Tuning a minibinder against a carrier domain-containing protein

The target is a carrier domain-containing protein, or possibly one domain of it: METRVHLPDSEPPATIREVVAALKKQKLIAKHDKQSWGDWINLDGLQTVISIESMSGLTTSATIEQAEGEDDTFSSIIAAFRKLGWSGEDEDGSYAL

The starting design is a 66-residue minibinder: SQYARAIPETKVVLAEIAGELEALAPFAEGGDPRAVRAYNELEGRRRRYQNLLRVLKRFLRIERAQ

The predicted pose of the binder on its target:
């Protein structure tokens, strides 16, 4: 299952470092994995992954690819993005996390 | 400025994505399911990088106005 999250345009871009730190505060073993085709945040010991659009460490959007059976992990990721002030995004627009 | 540094790099990524979309377009229009999926995913990434570029430009203008 994919869940899109974004930082509202009214806010300055976040840093990937801030995103990773927020995930770690939720007790996730998060590590930034920079690839030539994109940026990822991997969660050690888990199959759920986060893809993130970033440039020079700045970001406003990410996608949570939730693995089956990892609902507690998904809830922890959502709590991290909520604390950062990010919102969910779907076809109807933006919604509070 | 961190925004000024990120802007040209974001434009490079957007140009690369545009080229990849052009390469995929004939196969996606032909109905190849893998090409359609790849095209749609890449189009979503293009929109998200376009949004990042827009925000970077906005905050660079704010920074320079102060």
């Amino acid at each position: 299952m994919e869940t899109r999250v974004h930082l509202p345009d009214s806010e300055p871009p976040a840093t990937i470092r801030e995103v990773v730190a927020a995930l770690k505060k939720q007790k996730l073993i998060a590590k930034h994995d920079k690839q030539s085709w994109g940026d990822w945040i991997n969660l050690d010991g888990l199959q759920t992954v986060i893809s993130i659009e970033s440039m020079s460490g700045l970001t406003t959007s990410a996608t949570i690819e939730q693995a089956e059976g990892e609902d507690d992990t998904f809830s922890s990721i959502i709590a991290a993005f909520r604390k950062l002030g990010w919102s969910g995004e779907d076809e109807d627009g933006s919604y509070a996390l | 400025s961190q925004y000024a540094r990120a802007i040209p790099e974001t434009k490079v990524v957007l140009a690369e994505i545009a080229g990849e979309l052009e390469a995929l377009a004939p196969f996606a229009e032909g109905g190849d399911p893998r090409a359609v999926r790849a095209y749609n995913e890449l189009e979503g990434r293009r929109r998200r990088y376009q949004n990042l570029l827009r925000v970077l430009k906005r905050f660079l203008r704010i920074e320079r106005a102060q």

The site combines strand residues, including the target's Arg4, Glu53 and Ser61, with loops around its Asp9, Pro13 and Met55. Two binder helices face this surface. All structures and outcomes here are computed predictions, with nothing measured in a lab.

1. Q: Would Y3F+F59S make the binder better? A: Probably not; it looks worse. Binder position 3 still meets the target's Pro13 and Leu58, but serine gives up most of Phe59's contact with the target's Ser10, Glu11 and Pro12. The lost ring is the likelier cause, though neither change is tested alone.

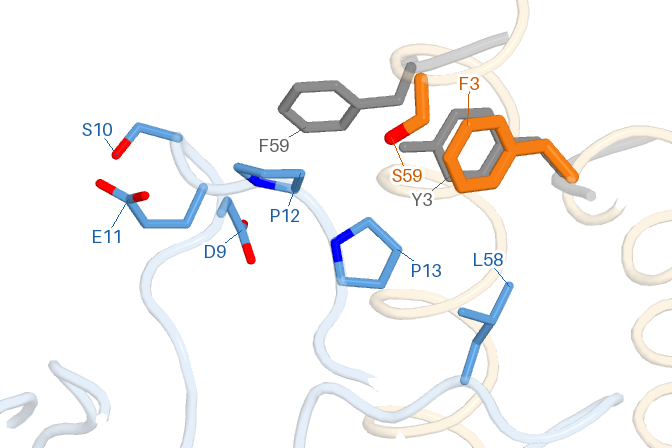
Y3F+F59S near target Asp9 to Pro13 and Leu58, with old side chains gray, new ones orange and target residues blue. Throughout, dashed lines are the polar contacts of just the one model drawn; a bond that most other predictions lack is treated as absent in the text.

2. Q: Is this binder improved by A6L? A: It appears not; predicted binding worsens sharply. Ala6, on the binder's first helix, rests against the target's Met55. With leucine there is no reliable bound arrangement, perhaps because the larger side chain lacks room.

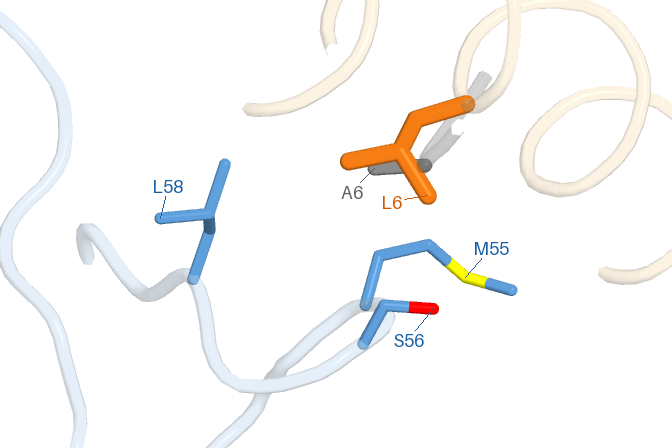
A6L beside target Met55, Ser56 and Leu58.

3. Q: Does A6D give better affinity than the current lead has? A: No, predicted affinity is far poorer. Again the binder cannot be placed with confidence. Aspartate adds bulk and charge beside the target's nonpolar Met55, so both replacements suggest a preference for something small.

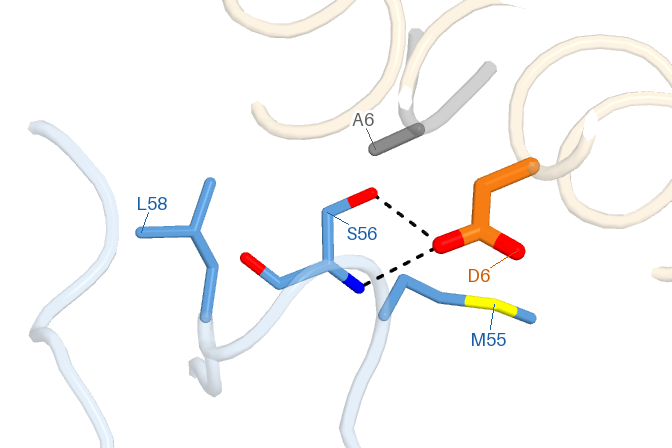
A6D beside target Met55, Ser56 and Leu58.

4. Q: Is R48N+L52F harmful or helpful? A: Very harmful, apparently. On the binder's second helix, Arg48 forms a salt bridge with target Glu53, while Leu52 lies against target Ser54 and Thr59. The new complex is too uncertain to interpret; lost charge, added bulk or both could be responsible.

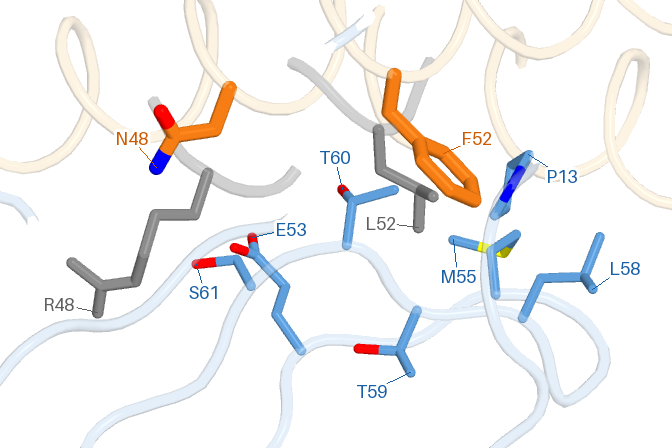
R48N+L52F among target Glu53, Met55, Thr59 and Ser61.

5. Q: Is L52I a favorable change for binding? A: No, it is predicted to be strongly unfavorable. The binder's Leu52 contacts give way to an uncertain placement. Isoleucine is equally large and greasy but branches nearer the backbone, which suggests that shape matters here.

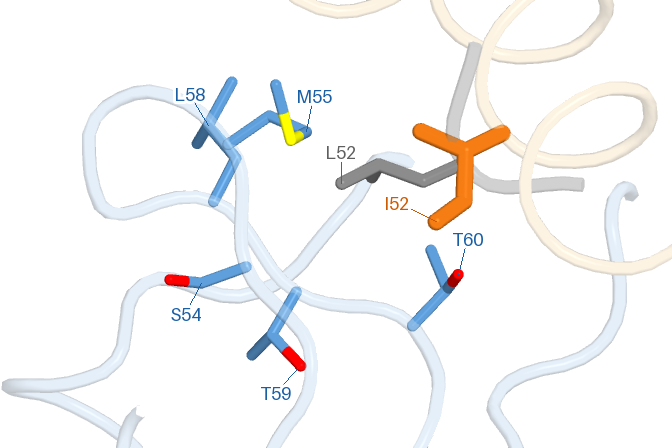
L52I near target Ser54, Met55 and Thr59.

6. Q: If Y3W+R48Y were made, would binding suffer? A: Yes, predicted binding suffers badly. Tryptophan enlarges a ring that meets target Pro13 and Leu58, and tyrosine removes the charge that pairs with target Glu53. No dependable complex emerges, and the two effects cannot be separated.

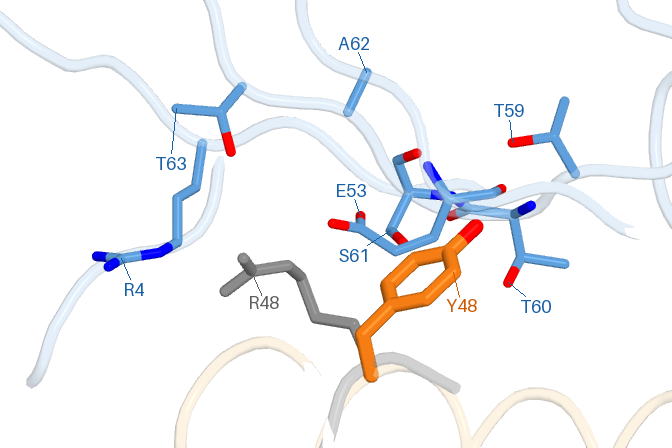
R48Y laid onto the earlier design's pose, near target Arg4, Glu53 and Ser61.

7. Q: Would R58K make the binder better? A: Probably, yes. Lysine, late in the second helix, keeps arginine's positive charge and its hydrogen bond to the backbone of target Asp9. Binder Phe59 loses touch with target Ser10, so the contacts do not explain the gain. This candidate becomes the current lead.

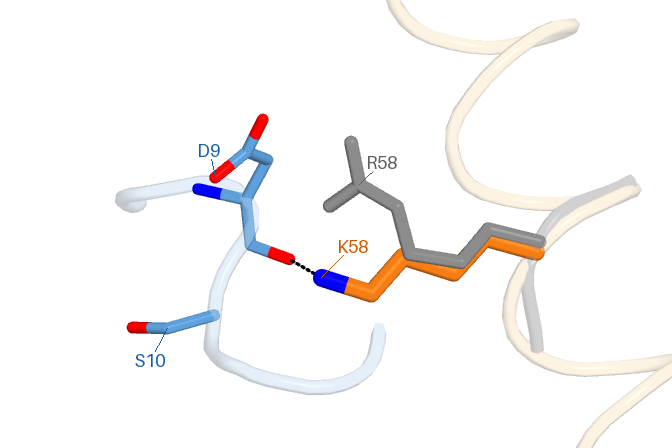
R58K beside target Asp9 and Ser10.

8. Q: Is this binder improved by E43S? A: It appears not; predicted binding is about the same. Neither side chain at this second-helix position holds a lasting target contact. Binder Arg47 gains a salt bridge to target Glu89 and binder Phe59 regains target Ser10, without evident benefit. The change is not kept.

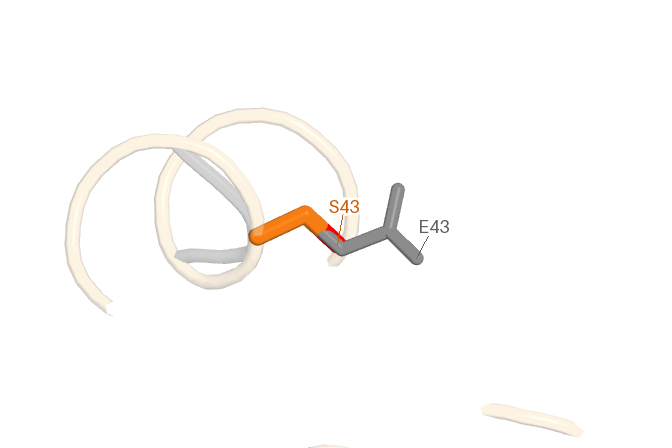
E43S, with no target residue close enough to draw.

9. Q: Does R54G give better affinity than the current lead has? A: No, predicted affinity is about equal. Glycine removes the salt bridge from binder Arg54 to target Asp9, suggesting that this pairing contributes little overall. The lead retains arginine.

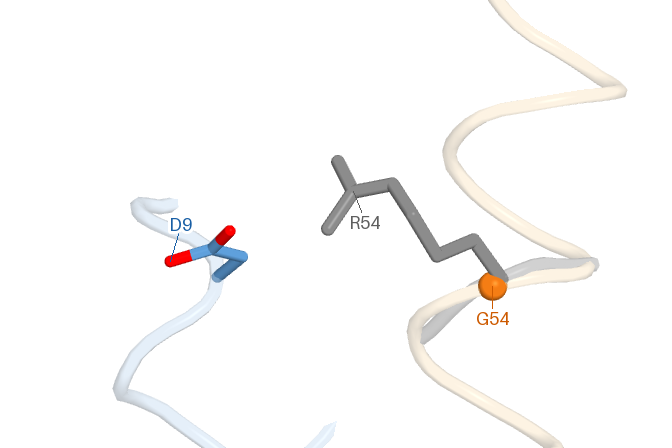
R54G beside target Asp9.

10. Q: Is T10V+V55H harmful or helpful? A: Harmful, apparently. Binder Val10 meets target Met55 more fully than threonine does, while binder Ala6 loses that contact. His55 keeps valine's contacts with target Asp9 and Pro13, reaches target Thr60, and hydrogen-bonds to the target's Asp9 and the backbone of its Glu11. Those bonds may not repay the cost of burying a polar ring, although either change could be at fault.

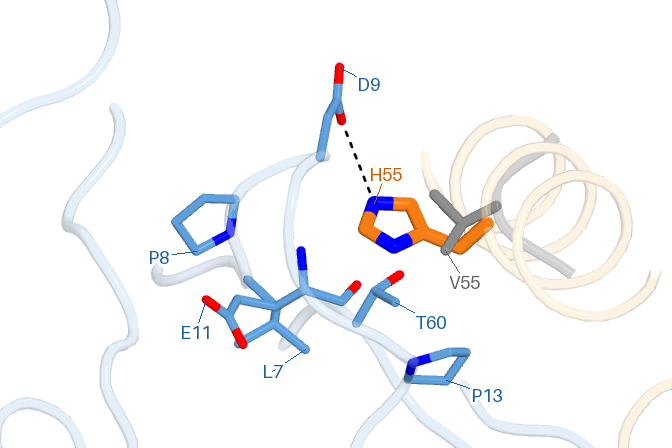
V55H among target Asp9, Glu11, Pro13 and Thr60.

11. Q: Does R48Q count as a favorable change? A: No, the prediction is unfavorable. Glutamine stays against the target's Glu53 and Ser61 and hydrogen-bonds to the latter, but the salt bridge disappears. That charge pair seems worth more than relieving the repulsion between binder Arg48 and target Arg4.

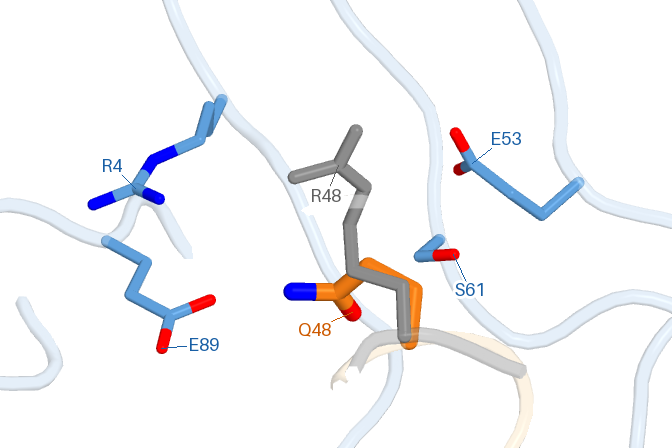
R48Q near target Arg4, Glu53 and Ser61.

12. Q: If R48Y+R54Y were made, would binding suffer? A: Yes, severely, according to the prediction. The binder loses the arginines that pair with target Glu53 and Asp9, and its placement becomes unreliable. Earlier single changes make position 48 the stronger suspect, though tyrosine at 54 is untested alone.

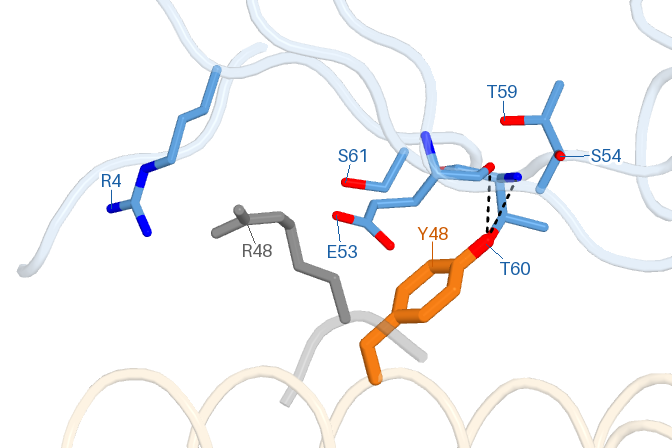
R48Y near target Arg4, Glu53 and Ser61.

13. Q: Would V55Y make the binder better? A: Probably not; it looks far worse. Binder Val55 sits against target Asp9 and Pro13. Tyrosine also reaches the target's Leu7, Pro8 and Thr60, and hydrogen-bonds to the backbone at its Leu7 and Asp9. These additions do not explain the drop, but the ring may crowd the loop.

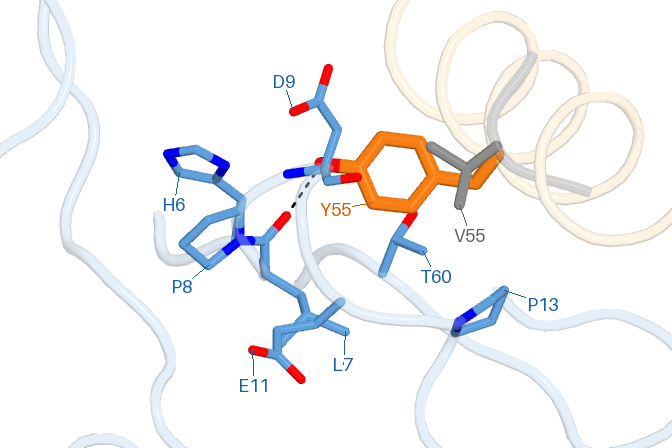
V55Y among target Leu7, Pro8, Asp9, Pro13 and Thr60.

14. Q: Is this binder improved by T10A+Y49L? A: It appears so. Binder Tyr49 touches target Glu53 and hydrogen-bonds to the backbone of target Ser54; leucine instead meets target Met55, a plausible hydrophobic match. Position 10 only grazes Met55 either way. Binder Arg48 trades target Ser61 for Arg4, and binder Leu52 leaves target Ser54 and Thr59. Neither change can be credited alone, and both join the current lead.

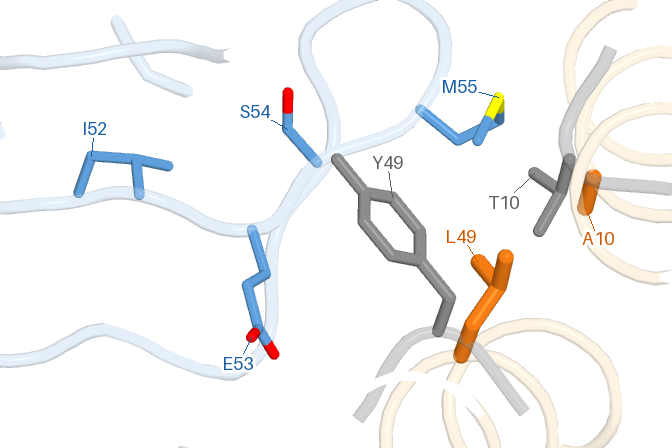
T10A+Y49L near target Glu53, Ser54 and Met55.

15. Q: Does V55H alone give better affinity than the current lead has? A: No, predicted affinity is far poorer. Histidine again adds a hydrogen bond to target Asp9 and contact with target Thr60. Together with the tyrosine result, this suggests that binder position 55 suits a compact, nonpolar side chain.

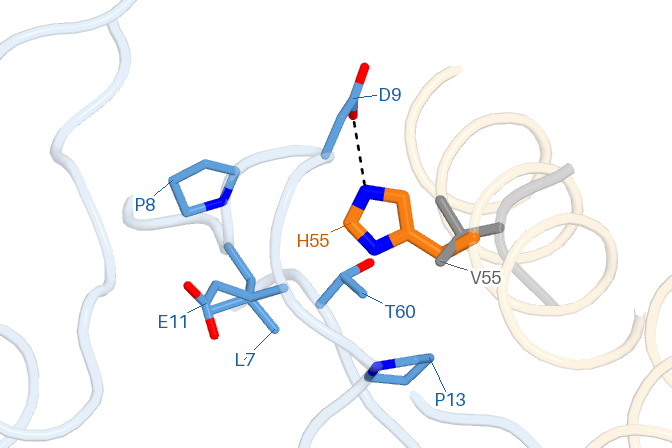
V55H beside target Asp9, Pro13 and Thr60.

16. Q: Is R45M harmful or helpful? A: Harmful, apparently. Both side chains at this second-helix position only brush target Glu53, and binder Ala10 and Leu52 actually gain contact with target Met55. The contacts offer no clear cause, though arginine may attract the glutamate from a distance.

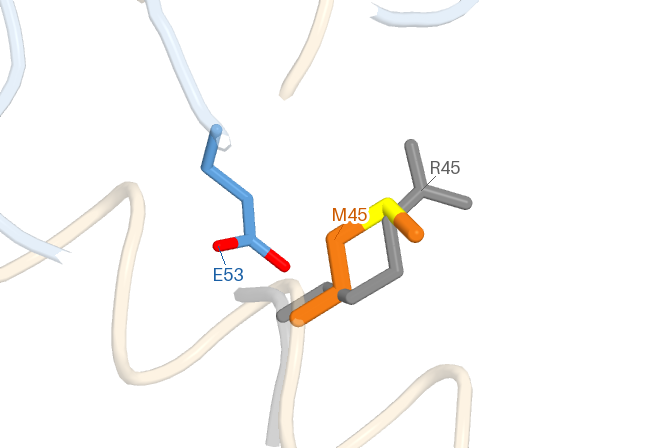
R45M beside target Glu53.

17. Q: Is N51Y favorable for binding the target? A: Yes, it is predicted to be favorable. Binder Asn51 hardly reaches target Thr60. Tyrosine lies against the target's Asp9 and Thr60 and hydrogen-bonds to the backbone at its Leu7 and Asp9, while binder Ala6 slips off target Met55. One helical turn before position 55, a ring seems to have room to reach this loop. The change joins the current lead.

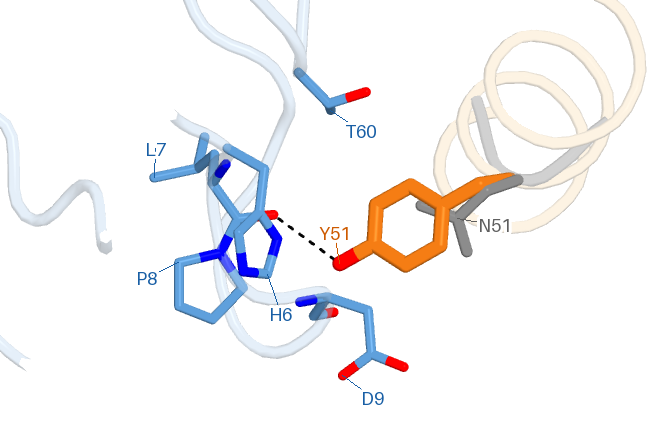
N51Y among target Leu7, Asp9 and Thr60.

18. Q: If L52M were made, would binding suffer? A: Yes, it is expected to. Binder Leu52 now rests on target Pro13, whereas methionine meets the target's Ser54, Met55 and Thr59. The first helix also gains contacts with target Met55 and Ser56, yet the lead keeps leucine. As with isoleucine, the issue may be shape.

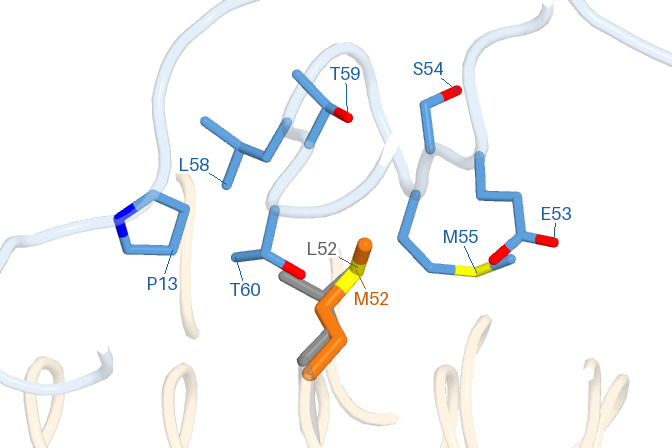
L52M near target Pro13, Ser54, Met55 and Thr59.

The best design is candidate 17, carrying T10A+Y49L+N51Y+R58K. It has a confidently modelled interface and is predicted to be far better than the start: SQYARAIPEAKVVLAEIAGELEALAPFAEGGDPRAVRAYNELEGRRRRLQYLLRVLKKFLRIERAQ

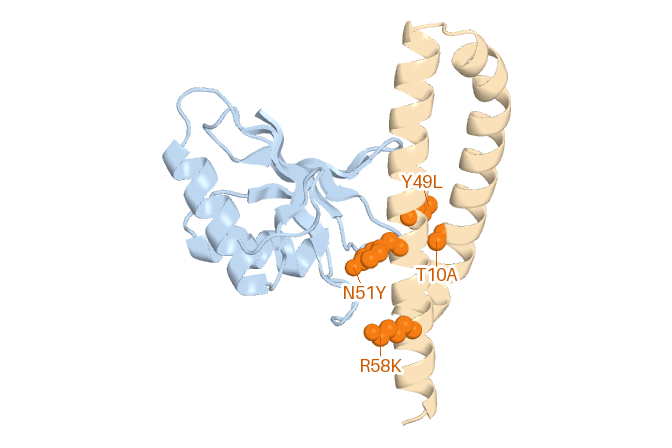
The final complex, with the target pale blue, the binder pale orange and the side chains of T10A+Y49L+N51Y+R58K as orange spheres.

Along the target's stretch from Leu7 to Pro13, the predictions favor a row of second-helix side chains. The binder's Tyr51 and Lys58 hydrogen-bond to the target backbone, while its Leu52, compact Val55 and probably the ring of Phe59 provide close packing. Opposite target Glu53, they favor positive charge, with arginine at binder positions 48 and 45.

Around the target's Met55, the favored binder offers nonpolar Val13 and Leu49 (tested only together with Ala10), plus Glu9, which also hydrogen-bonds to target Ser56. Binder Ala6 stays small, and the binder's Gln2 and Tyr3 cover target Leu58.

The predictions argue against bulk or charge at binder position 6, polar rings at 55, replacing leucine at 52 and removing the charge at 45 or 48. Extra contacts alone are a poor guide: tyrosine reaches the same target backbone from binder positions 51 and 55, but is predicted to help only from 51.